Substitutions in a nanobody directed at replication protein A 14 kDa subunit B

The binder covered a largely hydrophobic surface of replication protein A 14 kDa subunit B from Pentapetalae, made up of helical side chains, neighbouring loops and part of a strand. All structures and binding effects described here were predicted by computation, and none was measured.

Target sequence: MDTSSPAAFVNGALLRRYIGQKVRAVVQVIRSDIGSVTGKSSDDQQIVVKGSPPPSLTTYLEVIGIAESENTIRAEVWTNFGDNFDAQNYNELCKLANGEFRHMFI

Starting nanobody (VHH, 124 residues): EVQLLESGGGLVQPGGSLRLSCAASGFFFFAFSMSWVRQAPGKGPEWVSGIRALIGTTYYARSVEGRFTISRDNSKNTLYLQMNSLRAEDTAVYYCAKSRDFLGRPGLENLDHRGQGTLVTVSS

Backbone model:
């Protein structure tokens, strides 16, 4: 586990590239269960976020954690982003962060 | 090269309103939190307001809360500040400023670029 690297900006499609690594993602909360939150990524993929979330959640939630699979993140930090979020531009940010402008994000 | 160009300043009576604009270029505007900073003659810079990238959360200094509204239009690469109920102490040069970090909370300590400013004078 590389704790010295910044968290990679990912959406659902990119998560598989970072298994075992620290990632940053935003999900739209679908439901909260004991020990997990199920949400929809900015590109409409279901993500299960493992861990103990904050007592109350907003519609959009940023999670920093370790990618455990192509659709699961083990949370380290949870941040409520409120009820509004620009998912389309977040996907553009993820594209830039994982393409030729990657150096601006690391 | 990052460029920020403020406009919309001018002379206004107390109680009046102005709308400031900031045209941005040379960076991925949508990805950066943005701020307005002002500097009155003979004083240090004062952070006025910020808006967080993608989330849209707005932040205000206590001195302007309830009177000023920050907004942005990513399709036009433009930041705005609507200033209502203006007071003499709002007289300053107003600067548009770009945050250093993606998605970061805006604040004076996190700014890496600002424009040349636009003068707002509030006087009877």
């Amino acid at each position: 586990m590389d704790t010295s690297s910044p968290a990679a900006f990912v959406n659902g499609a990119l998560l598989r590239r970072y298994i075992g690594q620290k990632v940053r993602a935003v999900v739209q909360v679908i439901r909260s269960d004991i020990g997990s939150v199920t949400g929809k990524s900015s590109d409409d993929q279901q993500i299960v976020v493992k861990g103990s979330p904050p007592p109350s959640l907003t519609t959009y939630l940023e999670v920093i954690g370790i990618a455990e699979s192509e659709n699961t993140i083990r949370a380290e930090v949870w941040t409520n982003f409120g009820d509004n979020f620009d998912a389309q531009n977040y996907n553009e940010l993820c594209k830039l962060a994982n393409g030729e402008f990657r150096h601006m994000f690391i | 090269e990052v460029q920020l160009l403020e406009s919309g300043g001018g002379l206004v009576q107390p109680g009046g309103s102005l709308r400031l604009s900031c045209a941005a270029s040379g960076f991925f505007f949508f990805a950066f939190s943005m701020s307005w900073v002002r500097q009155a003659p003979g004083k240090g810079p004062e952070w006025v307001s910020g808006i967080r990238a993608l989330i849209g959360t707005t932040y205000y200094a206590r001195s302007v809360e309830g009177r000023f509204t920050i907004s942005r239009d990513n399709s036009k690469n433009t930041l705005y500040l609507q200033m209502n109920s203006l007071r003499a102490e709002d007289t300053a040069v107003y600067y548009c400023a770009k945050s250093r970090d993606f998605l970061g909370r805006p604040g004076l300590e996190n700014l890496d670029h600002r424009g040349q400013g636009t003068l707002v004078t509030v006087s009877s």

Residues were numbered sequentially along each chain, not by an antibody scheme. In the starting model, binder F28 and F30 in CDR1 lay against the target region from N89 to M104. Binder L54 and I55 in CDR2 covered the stretch from target F81 to Y90, while binder F102 and L103 in CDR3 gathered around target F9. Each trial was compared with the parent sequence, meaning the best design at that point.

1. The first substitution was I to T at position 55, where isoleucine had touched target F81 and F85. With this substitution, the binder was expected to bind far more tightly, and T55 was carried forward. Threonine kept only the contact with F81, which binder R52 now also reached. A smaller, more polar side chain may have let CDR2 settle better against that ring.

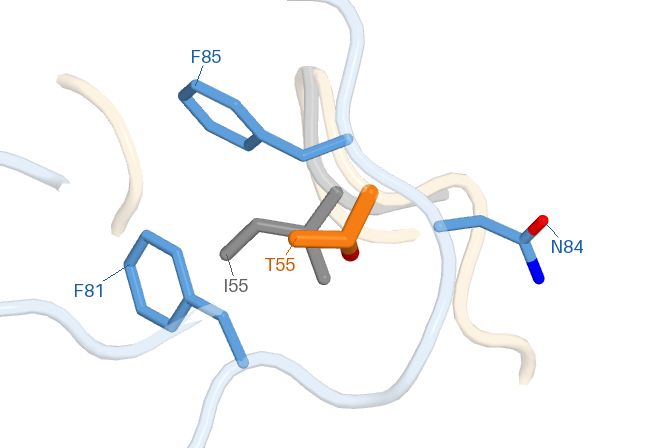
I to T at position 55 beside target F81, N84 and F85, with the old side chain gray, the new one orange and target residues blue. These views use one predicted model apiece and draw its polar contacts as dashes; the text follows the consensus of the predictions, so the two can differ.

2. F to I at position 30 replaced a ring that had rested on target N89, E92, L93 and L96. The variant was predicted to engage the target far less strongly than the parent sequence did. It could not be placed reliably, so its contacts were unknown. A short, branched side chain probably could not cover this helical face as the ring had.

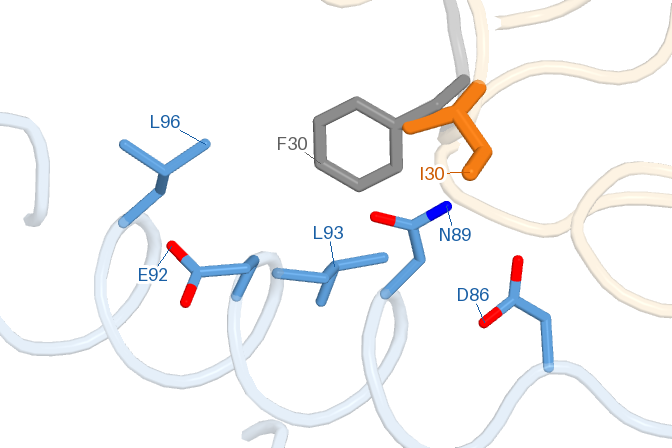
F to I at position 30, overlaid on the parent pose, with target N89, E92, L93 and L96.

3. F to K at position 30 put a flexible, charged side chain in place of the same ring, next to target E92 and L93. The computed binding call was a large loss. No dependable model of the complex emerged. Any attraction to E92 presumably failed to make up for uncovering the target leucines.

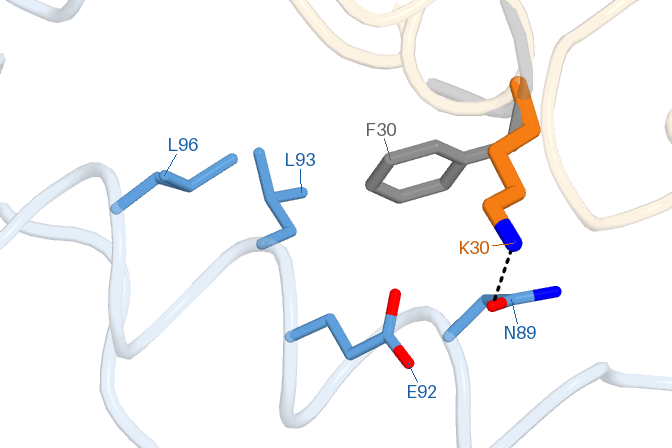
F to K at position 30 with target N89, E92, L93 and L96.

4. L to F at position 54 enlarged a residue that had contacted target F85, D86, N89 and Y90 and formed a backbone-to-backbone hydrogen bond with D86. As a result, much predicted affinity was lost. Phenylalanine kept those interactions and added target L93, while binder L103 reached target R24. The contacts did not explain the loss, although the ring may have crowded the site.

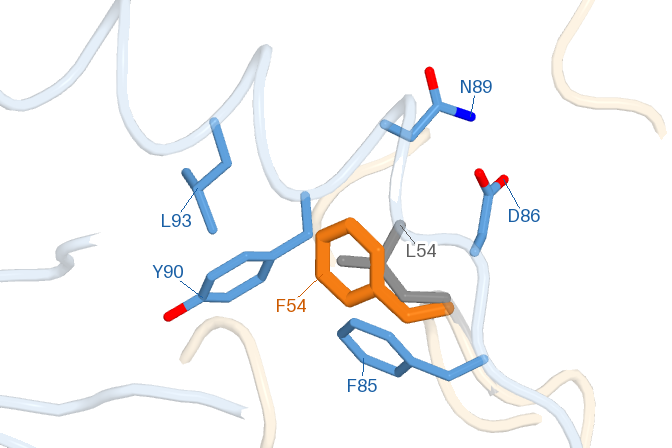
L to F at position 54 with target F85, D86, N89, Y90 and L93.

5. L to I at position 54 exchanged the leucine lying against target F85 and Y90 for its isomer. The binder was expected to bind less tightly. Isoleucine touched the same residues and kept the hydrogen bond, suggesting that branching nearer the backbone simply fitted less well.

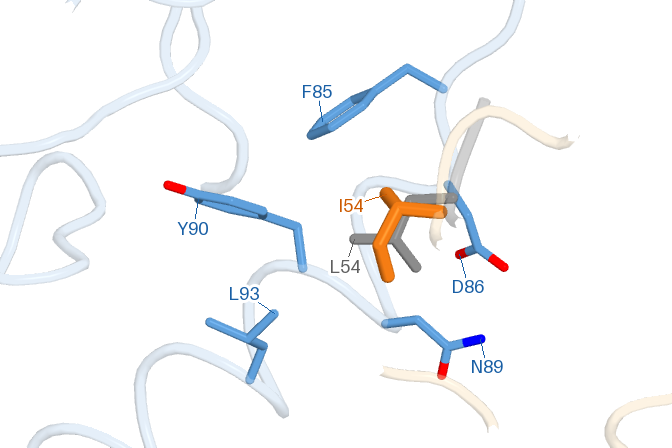
L to I at position 54 with target F85, D86, N89, Y90 and L93.

6. L to V at position 54 shortened the side chain held among target F85, D86, N89 and Y90. In the prediction, this variant engaged the target far less strongly than the parent sequence did. Its binding geometry was uncertain. Valine may have combined the awkward branching of isoleucine with too little reach.

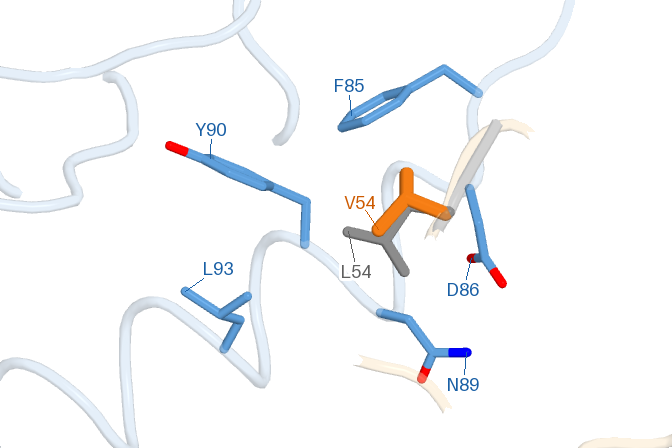
L to V at position 54, overlaid on the parent pose, with target F85, D86, N89 and Y90.

7. T to F at position 55 introduced a ring where threonine had touched target F81. The computed call was a large loss, and the binder had no well-defined placement. Despite the aromatic target residues nearby, this position seemed to have little room for bulk.

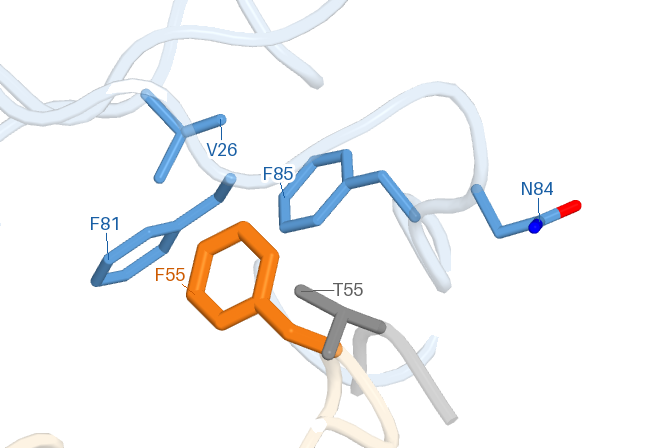
T to F at position 55 with target V26, F81, N84 and F85.

8. N to A at position 110 and L to I at position 111 altered two CDR3 residues that had made no persistent target contact. Predicted affinity was gained, and both substitutions entered the parent sequence. Neither new residue held a contact, although binder T55 now touched target F85. An indirect effect on loop shape was plausible, but neither substitution could be credited alone.

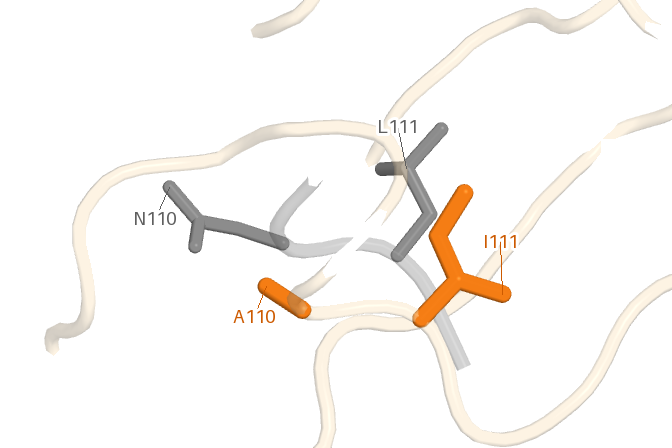
N to A at position 110 and L to I at position 111, with no target residue near enough to be drawn.

9. F to M at position 28 was paired with L to F at position 103. Binder F28 had lain on target L96 and F101, and binder L103 on target F9, F81 and Y90. The variant was expected to bind far less tightly. M28 kept only L96, F103 touched F81 and F85, and binder F30 lost target L96. Packing appeared to suffer in both loops, and the two effects could not be separated.

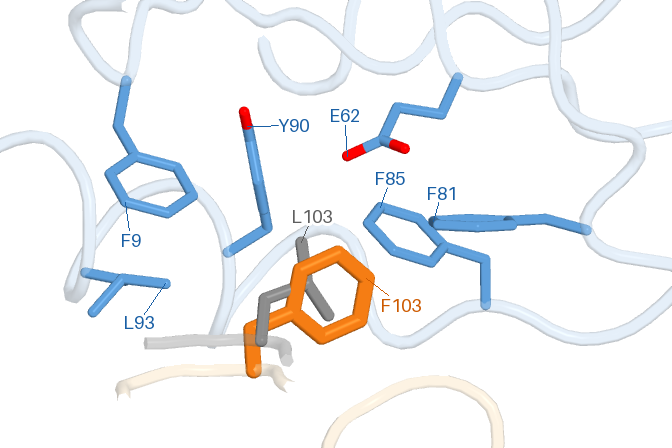
L to F at position 103 with target F9, F81, F85 and Y90.

10. L to S at position 54 accompanied F to I at position 102. The leucine had occupied its site by target F85 and Y90, and the phenylalanine had touched target F9, L93, L96 and A97. Modelled engagement was far weaker than for the parent sequence. S54 kept the backbone bond and hydrogen-bonded to target N89, but packed only against F85. I102 contacted target F9, L93 and F105, and several neighbouring contacts shifted. Loss of the leucine's hydrophobic packing was a likely cause, though not an isolated one.

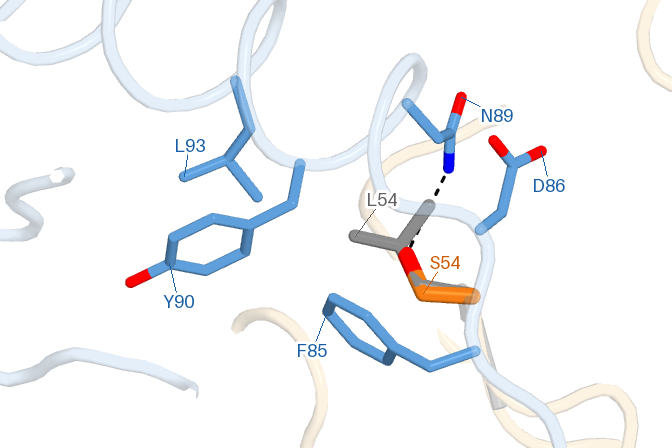
L to S at position 54 with target F85, D86, N89, Y90 and L93.

11. R to Y at position 52 and F to H at position 102 replaced an arginine resting on target F81 and the ring spanning target F9, L93, L96 and A97. The computed call was a large loss. Y52 made no lasting contact and H102 kept only F9, while binder F28 gained target F105 and binder T55 lost target F85. Removing the arginine, placing a polar ring in a hydrophobic site, or both could have been responsible.

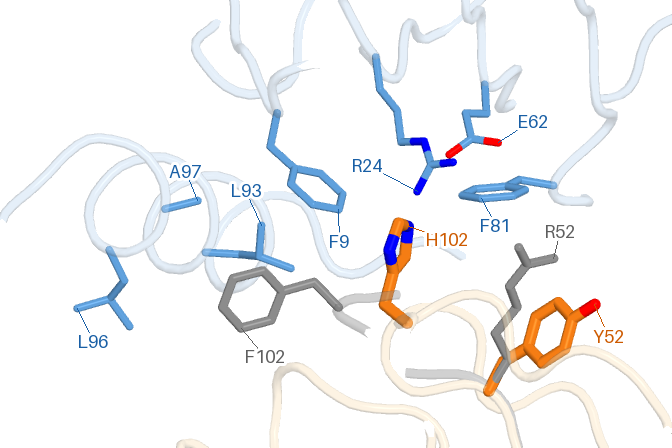
R to Y at position 52 and F to H at position 102 with target F9, F81, L93, L96 and A97.

12. T to R at position 55 placed a long, charged residue where threonine had touched target F81 and F85. Predicted affinity fell sharply, and no trustworthy arrangement was obtained. As with isoleucine and phenylalanine, the larger side chain may have been hard to accommodate.

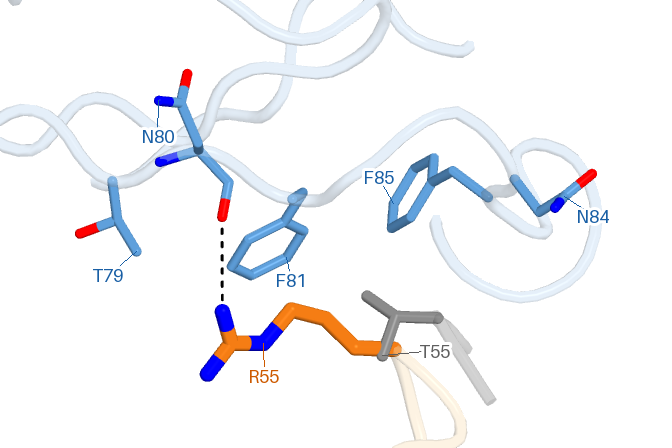
T to R at position 55 with target T79, N80, F81, N84 and F85.

13. L to Y at position 54 put a hydroxyl-bearing ring in place of the leucine contacting target F85, D86, N89 and Y90. The binder was expected to bind far less tightly. Its contacts could not be assigned, but the result agreed with a site too confined for an aromatic residue.

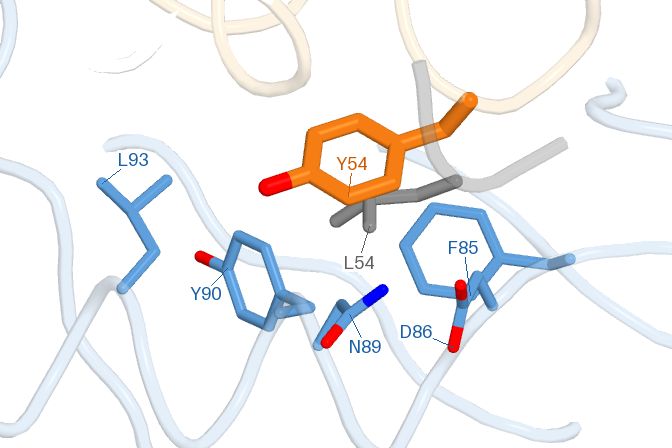
L to Y at position 54 with target F85, D86, N89, Y90 and L93.

14. F to A at position 102 removed the ring that had touched target F9, L93, L96 and A97. The variant was predicted to engage the target far more strongly, and it became the parent sequence. A102 contacted target F9 and F105, and binder F28 and F32 also reached F105, while binder T55 lost target F85. Removing bulk without adding polarity may have let CDR1 close onto the target. The F28 contact alone was insufficient, since it had also appeared in trials 10 and 11.

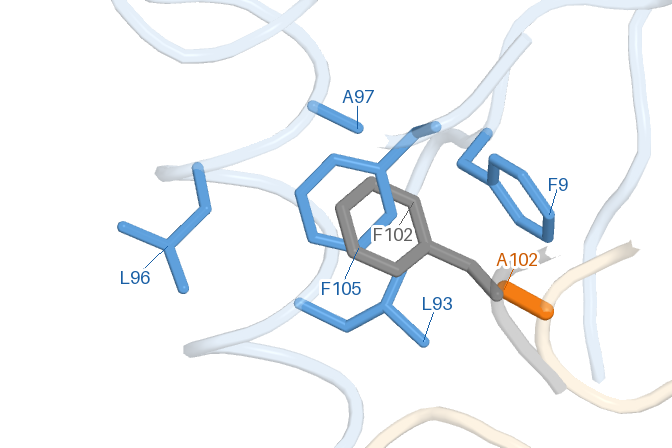
F to A at position 102 with target F9, L93, L96, A97 and F105.

15. L to Y at position 54 was repeated with A102 present, the leucine having kept its contacts with target F85, D86, N89 and Y90. The computed call was again a large loss, with no reliable bound structure. The smaller CDR3 residue apparently did not relieve the constraint on CDR2.

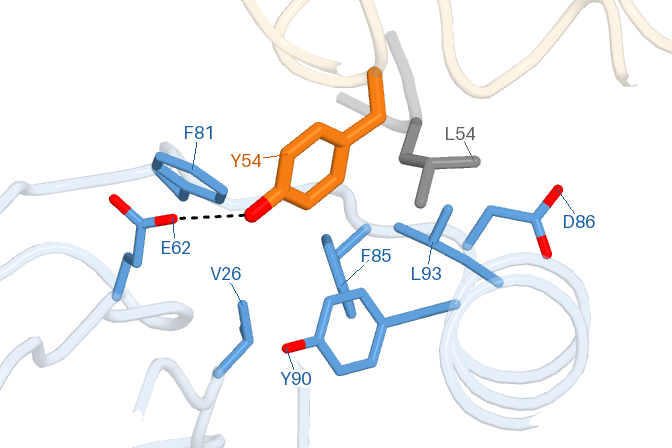
L to Y at position 54 with target F81, F85, D86, Y90 and L93.

16. F to M at position 28 was combined with L to N at position 54. Binder F28 had covered target L96, F101, M104 and F105, and binder L54 had occupied its usual site. Much predicted affinity was lost, and the placement of the binder was unresolved. Both substitutions plausibly weakened hydrophobic packing, but their shares were unknown.

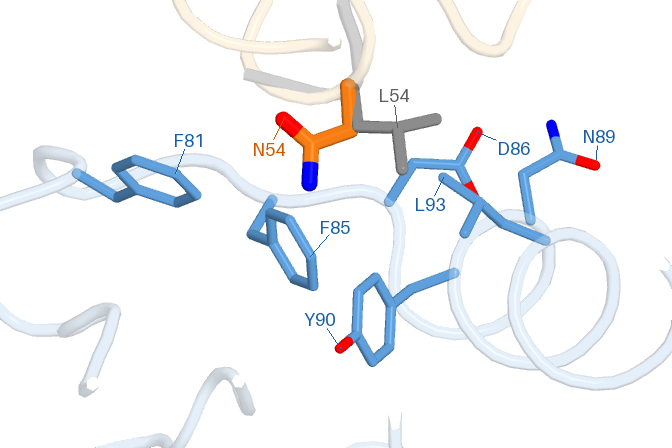
L to N at position 54, overlaid on the parent pose, with target F85, D86, N89 and Y90.

The best design was that of trial 14, which carried T55, A102, A110 and I111. It had a confidently modelled interface and was predicted to bind far better than the starting nanobody.

Final sequence: EVQLLESGGGLVQPGGSLRLSCAASGFFFFAFSMSWVRQAPGKGPEWVSGIRALTGTTYYARSVEGRFTISRDNSKNTLYLQMNSLRAEDTAVYYCAKSRDALGRPGLEAIDHRGQGTLVTVSS

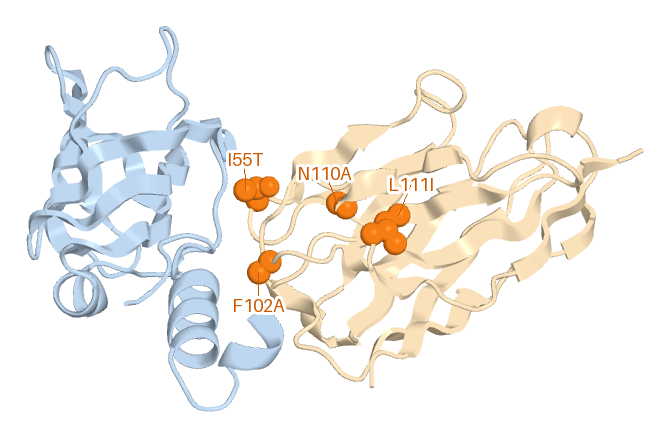
The final complex, with the target pale blue, the binder pale orange and side chains differing from the start shown as orange spheres.

Overall, the predictions favored hydrophobic side chains matched closely in shape to this surface. Binder F30 on the target helix and L54 beside target F85 and Y90, with its backbone bond to D86, outperformed every replacement tried. Binder F28 on target L96 and F101, R52 on target F81, and L103 on target F9 and Y90 also appeared worth keeping, although each was changed only in a paired substitution. Small residues were favored between these contacts, namely threonine at position 55 and alanine at position 102, and the A110 and I111 pair helped from outside the interface. The predictions argued against removing the ring at position 30, altering the size or branching of leucine 54, placing bulk at position 55, or assuming that more contacts meant tighter binding.